The target is a carboxypeptidase regulatory-like domain-containing protein from a Flavobacteriales bacterium, and the binder is a nanobody, each numbered sequentially along the chain shown.

Target sequence: MHRPRSYMYAFLVMLSCITVLSGCYKEKPTKAAITVVDVNNKPVADATVRLYCNTTNCIVDVTEQTGSDGTANFDFKNNTEYMLFIEAYKGALKSSPNNYISLQERKTGSLTVMIK

Starting nanobody: QVQLVETGGGLVQAGGSLRLSCAASGNISSIRAMGWFRQAPGKQRELVAAILSKGNTIYADSVKGRFTISRDNTKGSVYLQMNSLKPEDTAVYYCAAFVRLPGGPEGSYWGRGTQVTVSS

This is the structural model for those sequences.
């Protein structure tokens, strides 16, 4: 039937537009990029970075490792605002206590922390 | 542009209480989060408590259960009720506001600070 074919074409075009619009209309997640450096301000690979909050209104506790560029990347599936404490360490080297990052929804926040 | 003024600091005996107030003025509709930070002599400034636009609260472990952050949306004010104060709480306390900037990263504004001294 010609009408079902027209509906299928419009449906397939709509599906293609939905997928293309999803690709072109890219939803940006909330992200954090934490760069760890040593006392000489050189990037530290394979450092552990922990972002957390622990209240009834904010339960986040996530950990990532820094790559060769010294950066640990976090992708938060719940696209909302955060204010998170940061712990960074490698072996006995640690960041100062109570480092924090403030994150806006659908944006990437960046911070450099030193371990010593 | 946001201006912040802290009040309510002072000298208090250990075990006592203080209530800090922070009044925000200027473009307060742009404020995403407000918080209290403190800096003791020779130490780095640290986050004490924050309240986000949706009402979520965050506390440093050292103050959780003793301090309470609250907000008066009608006045653009944020408060820190500090109970069971310890000498270790002695610091300059700063109010901070985190704002959504047009097309850019989050900005921050800071008050001048108010001294809190807890004597034994």
């Amino acid at each position: 039937m010609h009408r079902p074919r027209s509906y299928m074409y419009a449906f397939l075009v709509m599906l293609s537009c939905i997928t293309v619009l999803s690709g072109c209309y890219k939803e940006k997640p909330t992200k954090a990029a934490i760069t760890v450096v040593d006392v000489n301000n050189k990037p530290v690979a394979d450092a552990t970075v922990r972002l957390y909050c622990n209240t009834t209104n904010c339960i986040v506790d996530v950990t990532e490792q820094t790559g060769s560029d010294g950066t640990a990347n976090f992708d938060f599936k719940n696209n909302t605002e955060y204010m998170l404490f940061i712990e960074a360490y490698k072996g006995a080297l640690k960041s100062s206590p109570n480092n924090y990052i403030s994150l806006q929804e659908r944006k990437t926040g960046s911070l450099t922390v030193m371990i010593k | 542009q946001v201006q912040l003024v802290e009040t309510g600091g002072g000298l208090v005996q250990a075990g006592g209480s203080l209530r800090l107030s922070c009044a925000a003025s200027g473009n307060i509709s742009s404020i995403r989060a407000m918080g209290w930070f403190r800096q003791a002599p020779g130490k780095q400034r640290e986050l004490v408590a924050a309240i986000l636009s949706k009402g979520n609260t965050i506390y440093a472990d050292s103050v959780k259960g003793r301090f309470t952050i609250s907000r008066d949306n009608t006045k653009g004010s944020v408060y820190l009720q500090m109970n069971s104060l310890k000498p270790e709480d002695t610091a300059v306390y700063y109010c901070a506001a985190f704002v959504r900037l047009p097309g850019g990263p989050e900005g921050s504004y800071w008050g001048r600070g108010t001294q809190v001294t807890v004597s034994s």

The structures and the effects of every change described here were computed with a structural model, not measured; they are likely, but remain untested.

The first design combined S53R and I58N in CDR2 with G104Y in CDR3. Together they were computed to be unfavorable, so the starting nanobody remained the running best. There, S53 hydrogen bonds to target E81 through both its backbone and its side chain, while I58 lies against C53, M83 and F85. G104 has no lasting contact. The model could not place the new side chains reliably. One likely factor is I58N, which puts a polar group where a greasy one had met M83 and F85.

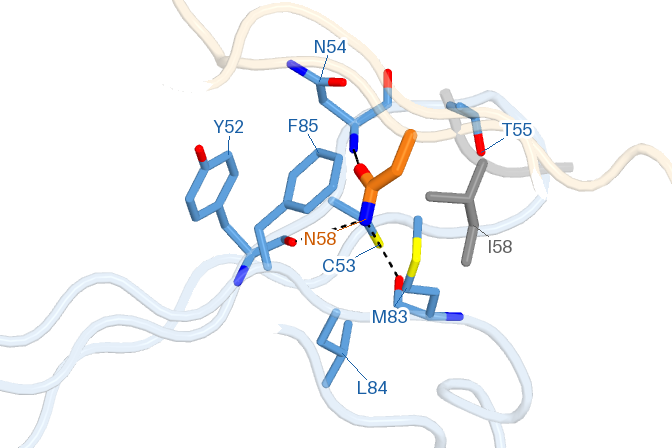
Close-up of I58N near target residues C53, M83 and F85, with the old side chain in gray, the new one in orange and the target in blue. Each close-up shows one of several predicted models, with close polar atoms joined by dashes; the text follows the consensus of the predictions, so the two can differ.

The next design carried R32Y in CDR1, S53I in CDR2 and E106I in CDR3. It was predicted to destabilize the complex and was set aside. In the running best, R32 forms a salt bridge with target E81 and hydrogen bonds to S102 and the backbone of L103; E106 hydrogen bonds to S102. No dependable placement emerged for the replacements. Tyrosine cannot supply arginine's positive charge opposite E81, which probably contributed, though the three effects cannot be separated.

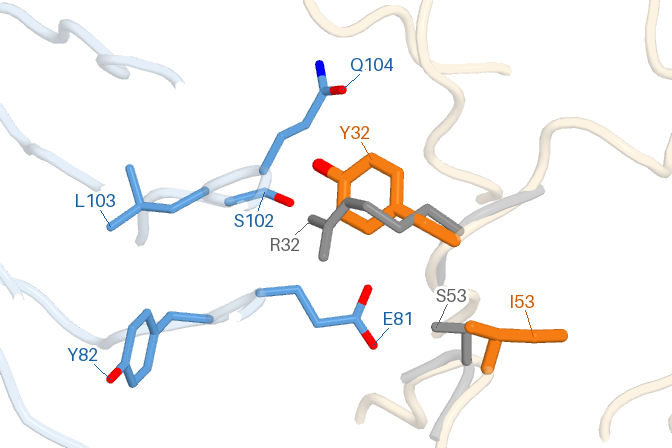
Close-up of R32Y and S53I near target residues E81, S102 and Q104, with the variant laid onto the earlier design's pose.

N56R and Y59T in CDR2 were then joined by E106Q in CDR3. This set was computed to be favorable, and all three substitutions were carried forward. N56 had only grazed target N57, whereas R56 hydrogen bonds to the backbones of N57 and E81. Y59 had rested on T55; T59 instead pairs backbone to backbone with T56. Q106 hydrogen bonds to the backbones of Y100 and S102, contacts I101 and pairs through its backbone with S110. The pose moved, costing R32 its salt bridge with E81. Arginine's longer, polar side chain may explain part of the gain, but no single substitution can claim it.

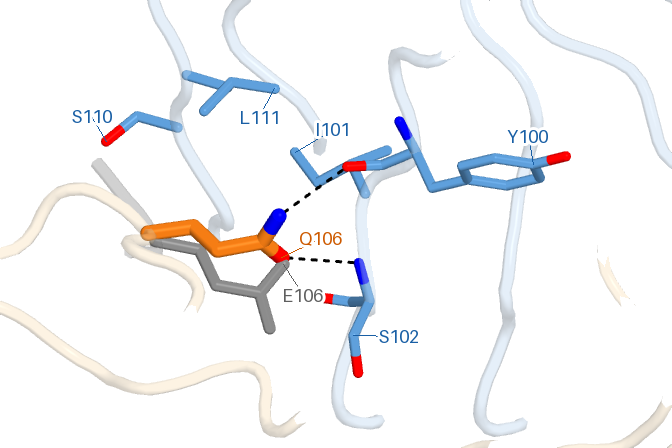
Close-up of E106Q near target residues Y100, I101, S102 and S110, with the old binder laid onto the new pose.

L52Y and S53H, both in CDR2, were tested with G104A in CDR3. The combination was predicted to destabilize the complex, and the running best stood. Its L52 nestles against target E81, Y82 and M83, and S53 hydrogen bonds to E81 and Q104. G104 only brushes S110. None of the three new residues could be positioned with confidence. Tyrosine is bulkier and more polar than leucine, which may suit this spot less well, but the histidine could equally be at fault.

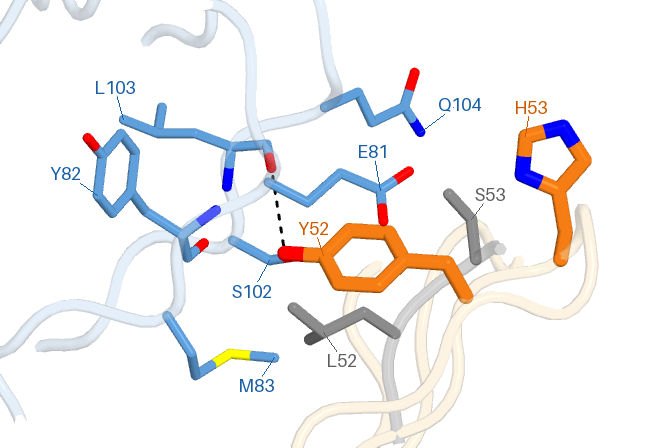
Close-up of L52Y and S53H near target residues E81, Y82, M83 and Q104.

G55D in CDR2, with G104T and Q106N in CDR3, made up the following design, which was computed to be unfavorable and not kept. N106 retained the contact with target I101, the hydrogen bond to the backbone of S102 and the backbone pairing with S110, but lost its bond to the backbone of Y100. D55 and T104 found no stable partners, and neighboring K54 let go of E81. Asparagine's shorter side chain may account for the lost Y100 contact; the overall decline could have come from any of the three.

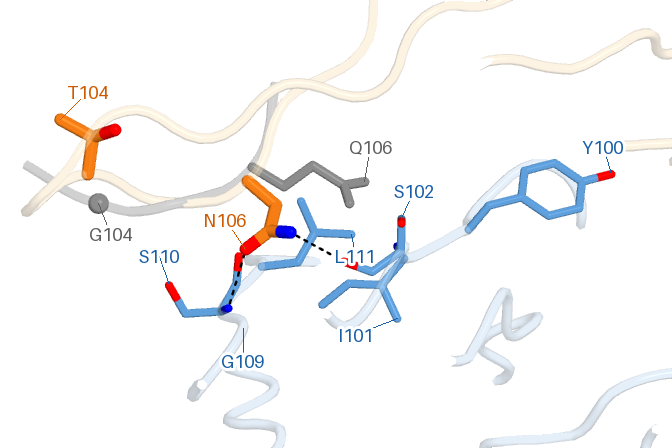
Close-up of Q106N and G104T near target residues Y100, I101, S102 and S110.

A33M in CDR1 was paired with Q106L in CDR3. The pair was predicted to destabilize the complex strongly, and neither was retained. A33 sits lightly near target M83 and S102, while Q106 hydrogen bonds to the backbones of Y100 and S102. The model gave no trustworthy position for either replacement. Leucine cannot make glutamine's side-chain hydrogen bonds, a probable part of the problem, although the larger M33 may also have contributed.

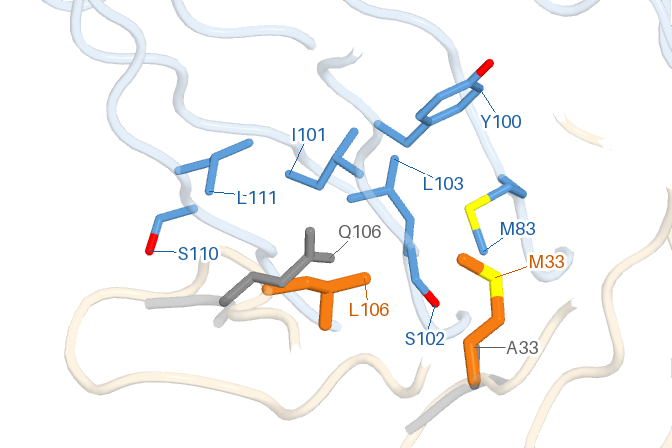
Close-up of Q106L and A33M near target residues M83, Y100, I101 and S102, with the variant laid onto the earlier design's pose.

I58S in CDR2 came with V99T and P105M in CDR3. This trio was computed to be highly favorable, and all of it entered the running best. S58 exchanged the isoleucine's contacts with target T55 and M83 for a hydrogen bond to T55. M105 settled against S110 and L111, where P105 had scarcely reached S110. Position 99 had no lasting target contact before or after. Methionine's larger hydrophobic surface beside L111 is a reasonable partial explanation, but the three substitutions were never separated.

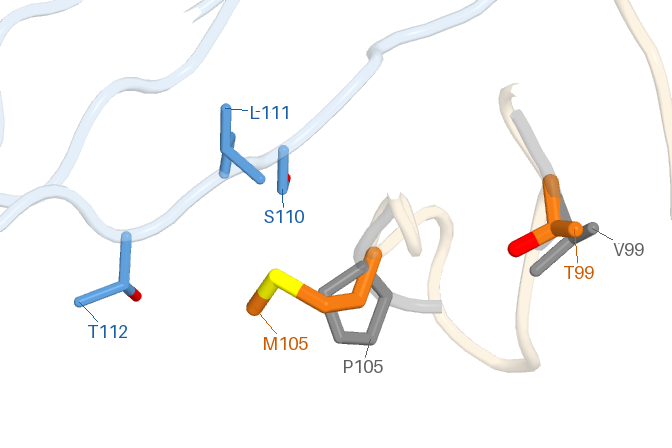
Close-up of P105M and V99T near target residues S110 and L111.

R56T and S58D in CDR2 were combined with F98L in CDR3. The result was predicted to destabilize the complex markedly, leaving the running best in place. R56 hydrogen bonds to the backbone of target E81, S58 bonds to T55, and F98 lies against M83, Y100 and S102. The replacements had no reliable modelled position. Leucine lacks phenylalanine's aromatic ring, which may matter beside Y100; the two CDR2 changes leave that unproven.

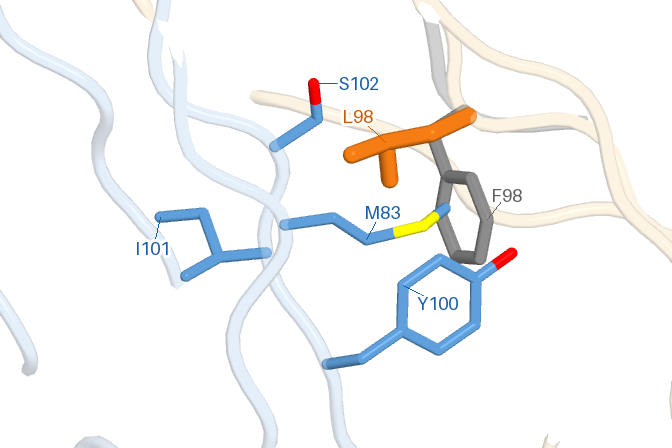
Close-up of F98L near target residues M83, Y100 and S102.

K54Q in CDR2 and F98M in CDR3 were tried next, and they were computed to be strongly unfavorable. Neither was adopted. K54 makes a salt bridge with target E105, contacts E81 and hydrogen bonds to it through its backbone, while F98 covers M83, Y100 and S102. Neither new residue could be placed securely. Neutral glutamine cannot replace lysine's charge opposite E105, a likely cost that came on top of losing the phenylalanine ring.

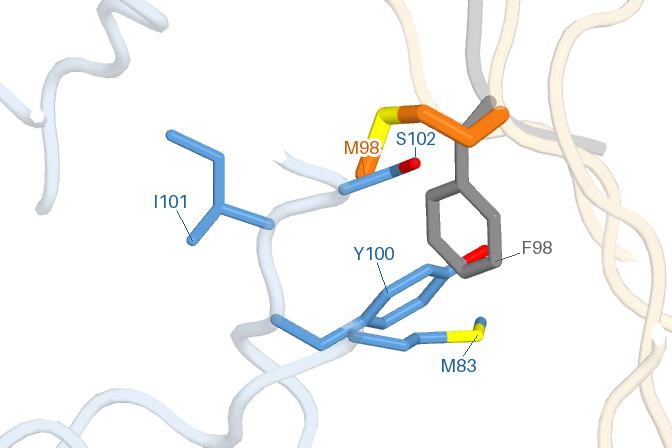
Close-up of F98M near target residues M83, Y100, I101 and S102.

R56D in CDR2 joined F98V and M105Q in CDR3, a combination predicted to destabilize the complex severely. The running best was unchanged. Its R56 hydrogen bonds to the backbone of target E81, F98 meets M83, Y100 and S102, and M105 rests on S110 and L111. No replacement had a believable placement. Aspartate would bring negative charge close to E81, which probably hurt, but valine's smaller surface and glutamine's polarity are also candidates.

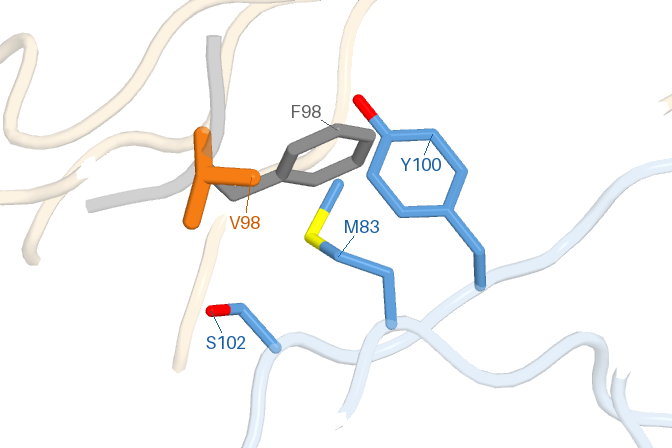
Close-up of F98V near target residues M83, Y100 and S102.

S53W in CDR2 was introduced with R100S and G103Y in CDR3. The design was computed to be far less favorable, and none of it was kept. W53 held the backbone hydrogen bond to target E81 but lost the side-chain one. S100 gave up contacts with K107 and T108 for a hydrogen bond to Q104, and Y103, like glycine, only skimmed S110. Contacts from L52 to M83 and from M105 to L111 also disappeared. Removing R100 relieved a like-charge approach to K107, yet that evidently did not offset the other changes.

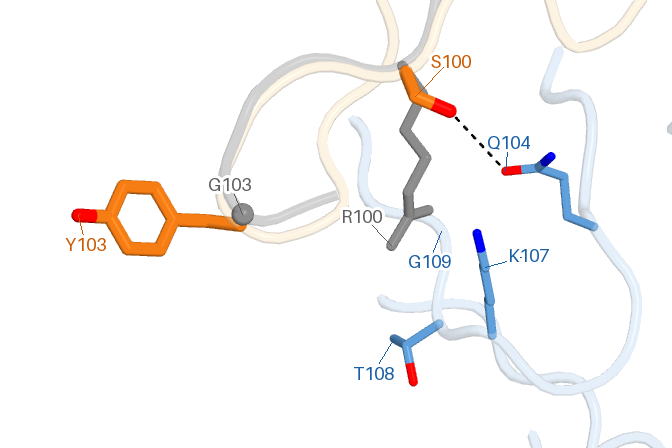
Close-up of R100S and G103Y near target residues Q104, K107 and T108.

Two CDR3 substitutions, F98Y and G103A, followed. Together they were predicted to destabilize the complex by a large margin and were dropped. F98 occupies the surface formed by target M83, Y100 and S102, while G103 just meets S110. The model could not settle either new residue. Tyrosine keeps the aromatic ring but adds a polar hydroxyl, which may be poorly tolerated here; the accompanying alanine prevents a firm assignment.

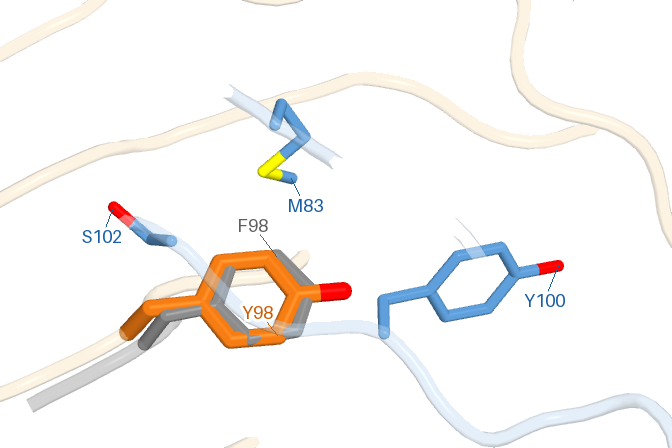
Close-up of F98Y near target residues M83, Y100 and S102.

Both changes in the next design, S53T and R56W, lay in CDR2. They were computed to be strongly unfavorable, and the running best held. S53 hydrogen bonds to target E81 through backbone and side chain; R56 bonds to that residue's backbone. Neither T53 nor W56 had a dependable position. Tryptophan lacks arginine's positive charge and much of its polarity, a plausible handicap, while threonine's contribution remains unknown.

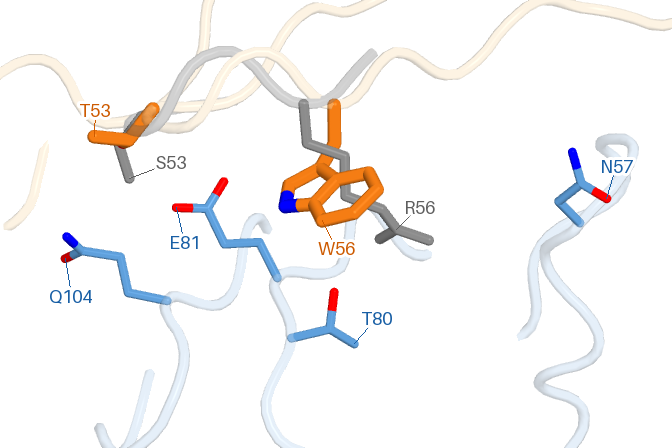
Close-up of R56W and S53T near target residues N57, T80 and E81.

T59D in CDR2 was coupled with G103A in CDR3. The pair was predicted to destabilize the complex greatly and was not taken up. T59's backbone hydrogen bond to target T56 vanished, and D59 lay against T55 instead. A103 moved from the edge of S110 to the edge of S102. The pose shifted, with Q44 gaining hydrogen bonds to S96 and N98 as R45 and D61 lost contacts. These mixed exchanges do not explain so large a decline.

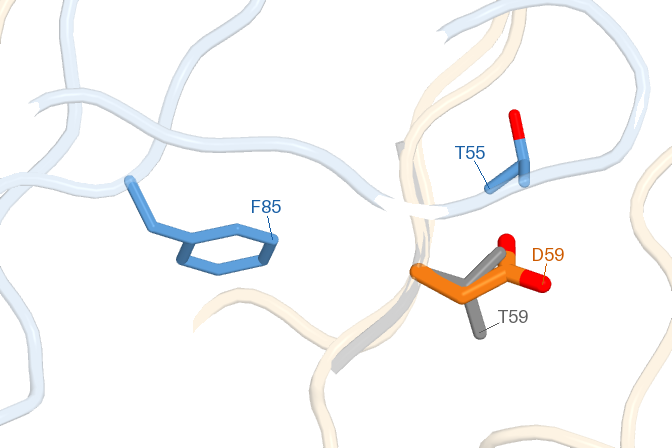
Close-up of T59D near target residues T55 and F85, with the old binder laid onto the new pose.

P102G and G107P, both in CDR3, formed the following design. They were computed to be highly favorable, and both were carried forward. Neither original residue had a lasting target contact. G102 now hydrogen bonds through its backbone to target S102, while P107 makes only a slight approach to Y100. The pose changed, and framework L47 gained contacts with F85 and Y100, although R32 lost its contact with Q104. Glycine's small size may have let the loop come closer, but the pair was not tested apart.

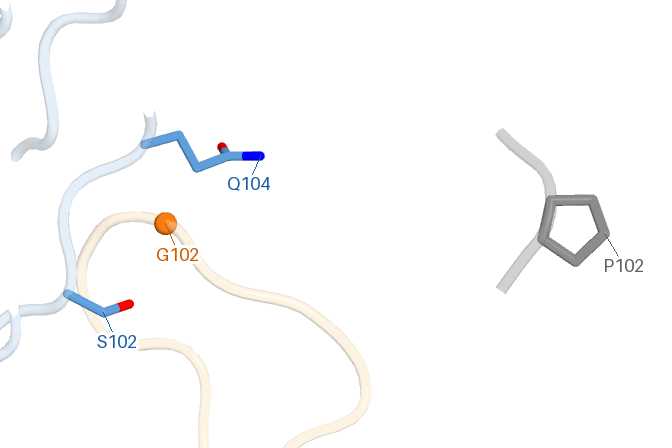
Close-up of P102G near target residues S102 and Q104, with the old binder laid onto the new pose.

L52D in CDR2 was then combined with G104S in CDR3. This was predicted to destabilize the complex, and the running best survived. L52 lies against target E81, Y82 and M83; D52 kept only E81, with two negative charges close together. S104 touched S110 and L111 as lightly as glycine had. R56 also lost hydrogen bonds to T80 and the backbone of N57. Charge repulsion at E81 is the likeliest reason for the setback.

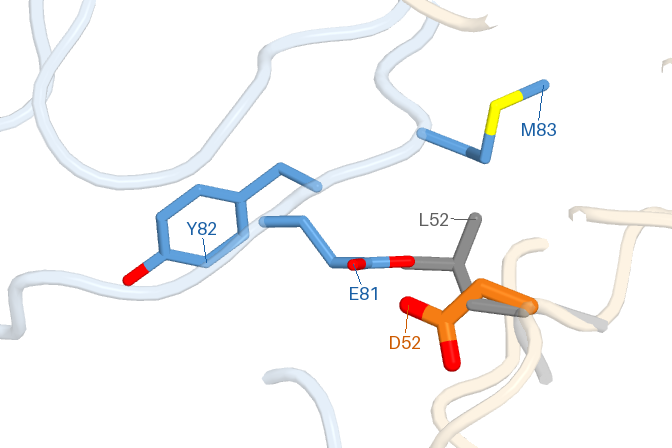
Close-up of L52D near target residues E81, Y82 and M83.

R56Q and T57E in CDR2 were tested with G103N in CDR3. The set was computed to be essentially neutral, and the running best was retained. Q56 lost the arginine's bonds to T80 and the backbones of target N57 and E81, but gained one to the backbone of M83. E57 kept its backbone bonds to T55 and N57 while losing those from the side chain. N103 preserved the backbone pairing with S102 and added a hydrogen bond to the backbone of S110. Polar contacts lost and gained may roughly balance.

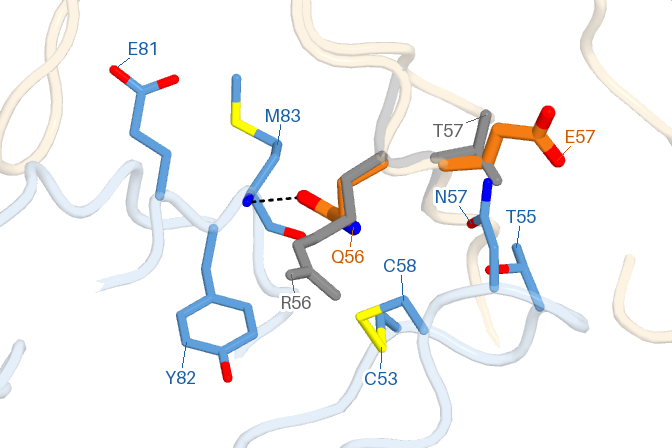
Close-up of R56Q and T57E near target residues N57, E81, Y82 and M83.

The overall best is therefore the design that added P102G and G107P to N56R, I58S, Y59T, V99T, P105M and E106Q. It is predicted to be far more favorable than the starting nanobody.

Final nanobody: QVQLVETGGGLVQAGGSLRLSCAASGNISSIRAMGWFRQAPGKQRELVAAILSKGRTSTADSVKGRFTISRDNTKGSVYLQMNSLKPEDTAVYYCAAFTRLGGGMQPSYWGRGTQVTVSS

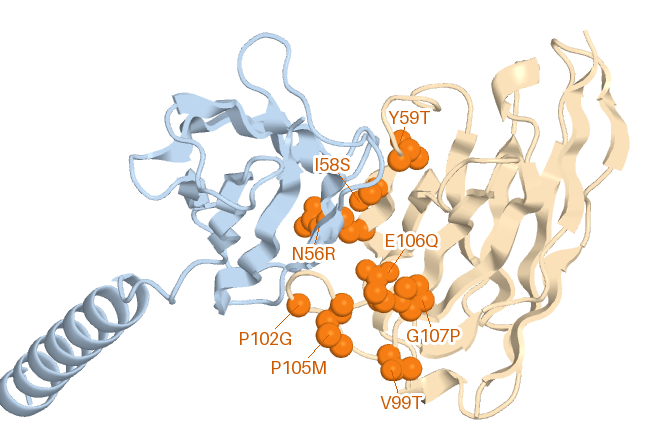
The whole final complex, with the target in pale blue, the binder in pale orange and the side chains that differ from the start shown as orange spheres.

For this target, the predictions favor a binder that combines a hydrophobic center with well-matched polar contacts. At position 98, phenylalanine facing target M83 and Y100 is the clearest preference: leucine, methionine, valine and tyrosine all appeared in much poorer designs, though never alone. Leucine at 52 suits the patch around Y82 and M83, and aspartate there risks repulsion from E81. Methionine at 105 is favored beside S110 and L111.

Around these, the target appears to reward hydrogen bonding and positive charge. Lysine at 54 can pair with E105, and arginine at 56 can reach the backbones of N57 and E81. Glutamine at 56 was tolerated in a mixed design, whereas threonine, aspartate and tryptophan accompanied large losses. Glutamine at 106 is the best supported choice there, since isoleucine, asparagine and leucine all came with declines. Small polar residues at 58 and 59 look suitable near T55, while aspartate at either position is best avoided. Serine at 53 also seems worth keeping, as every replacement tried came in a poorer design. In CDR3, glycine at 102 is favored where the loop meets S102, and glycine at 104 is the cautious choice. Because most substitutions were tested together, these are preferences to test individually, not settled rules.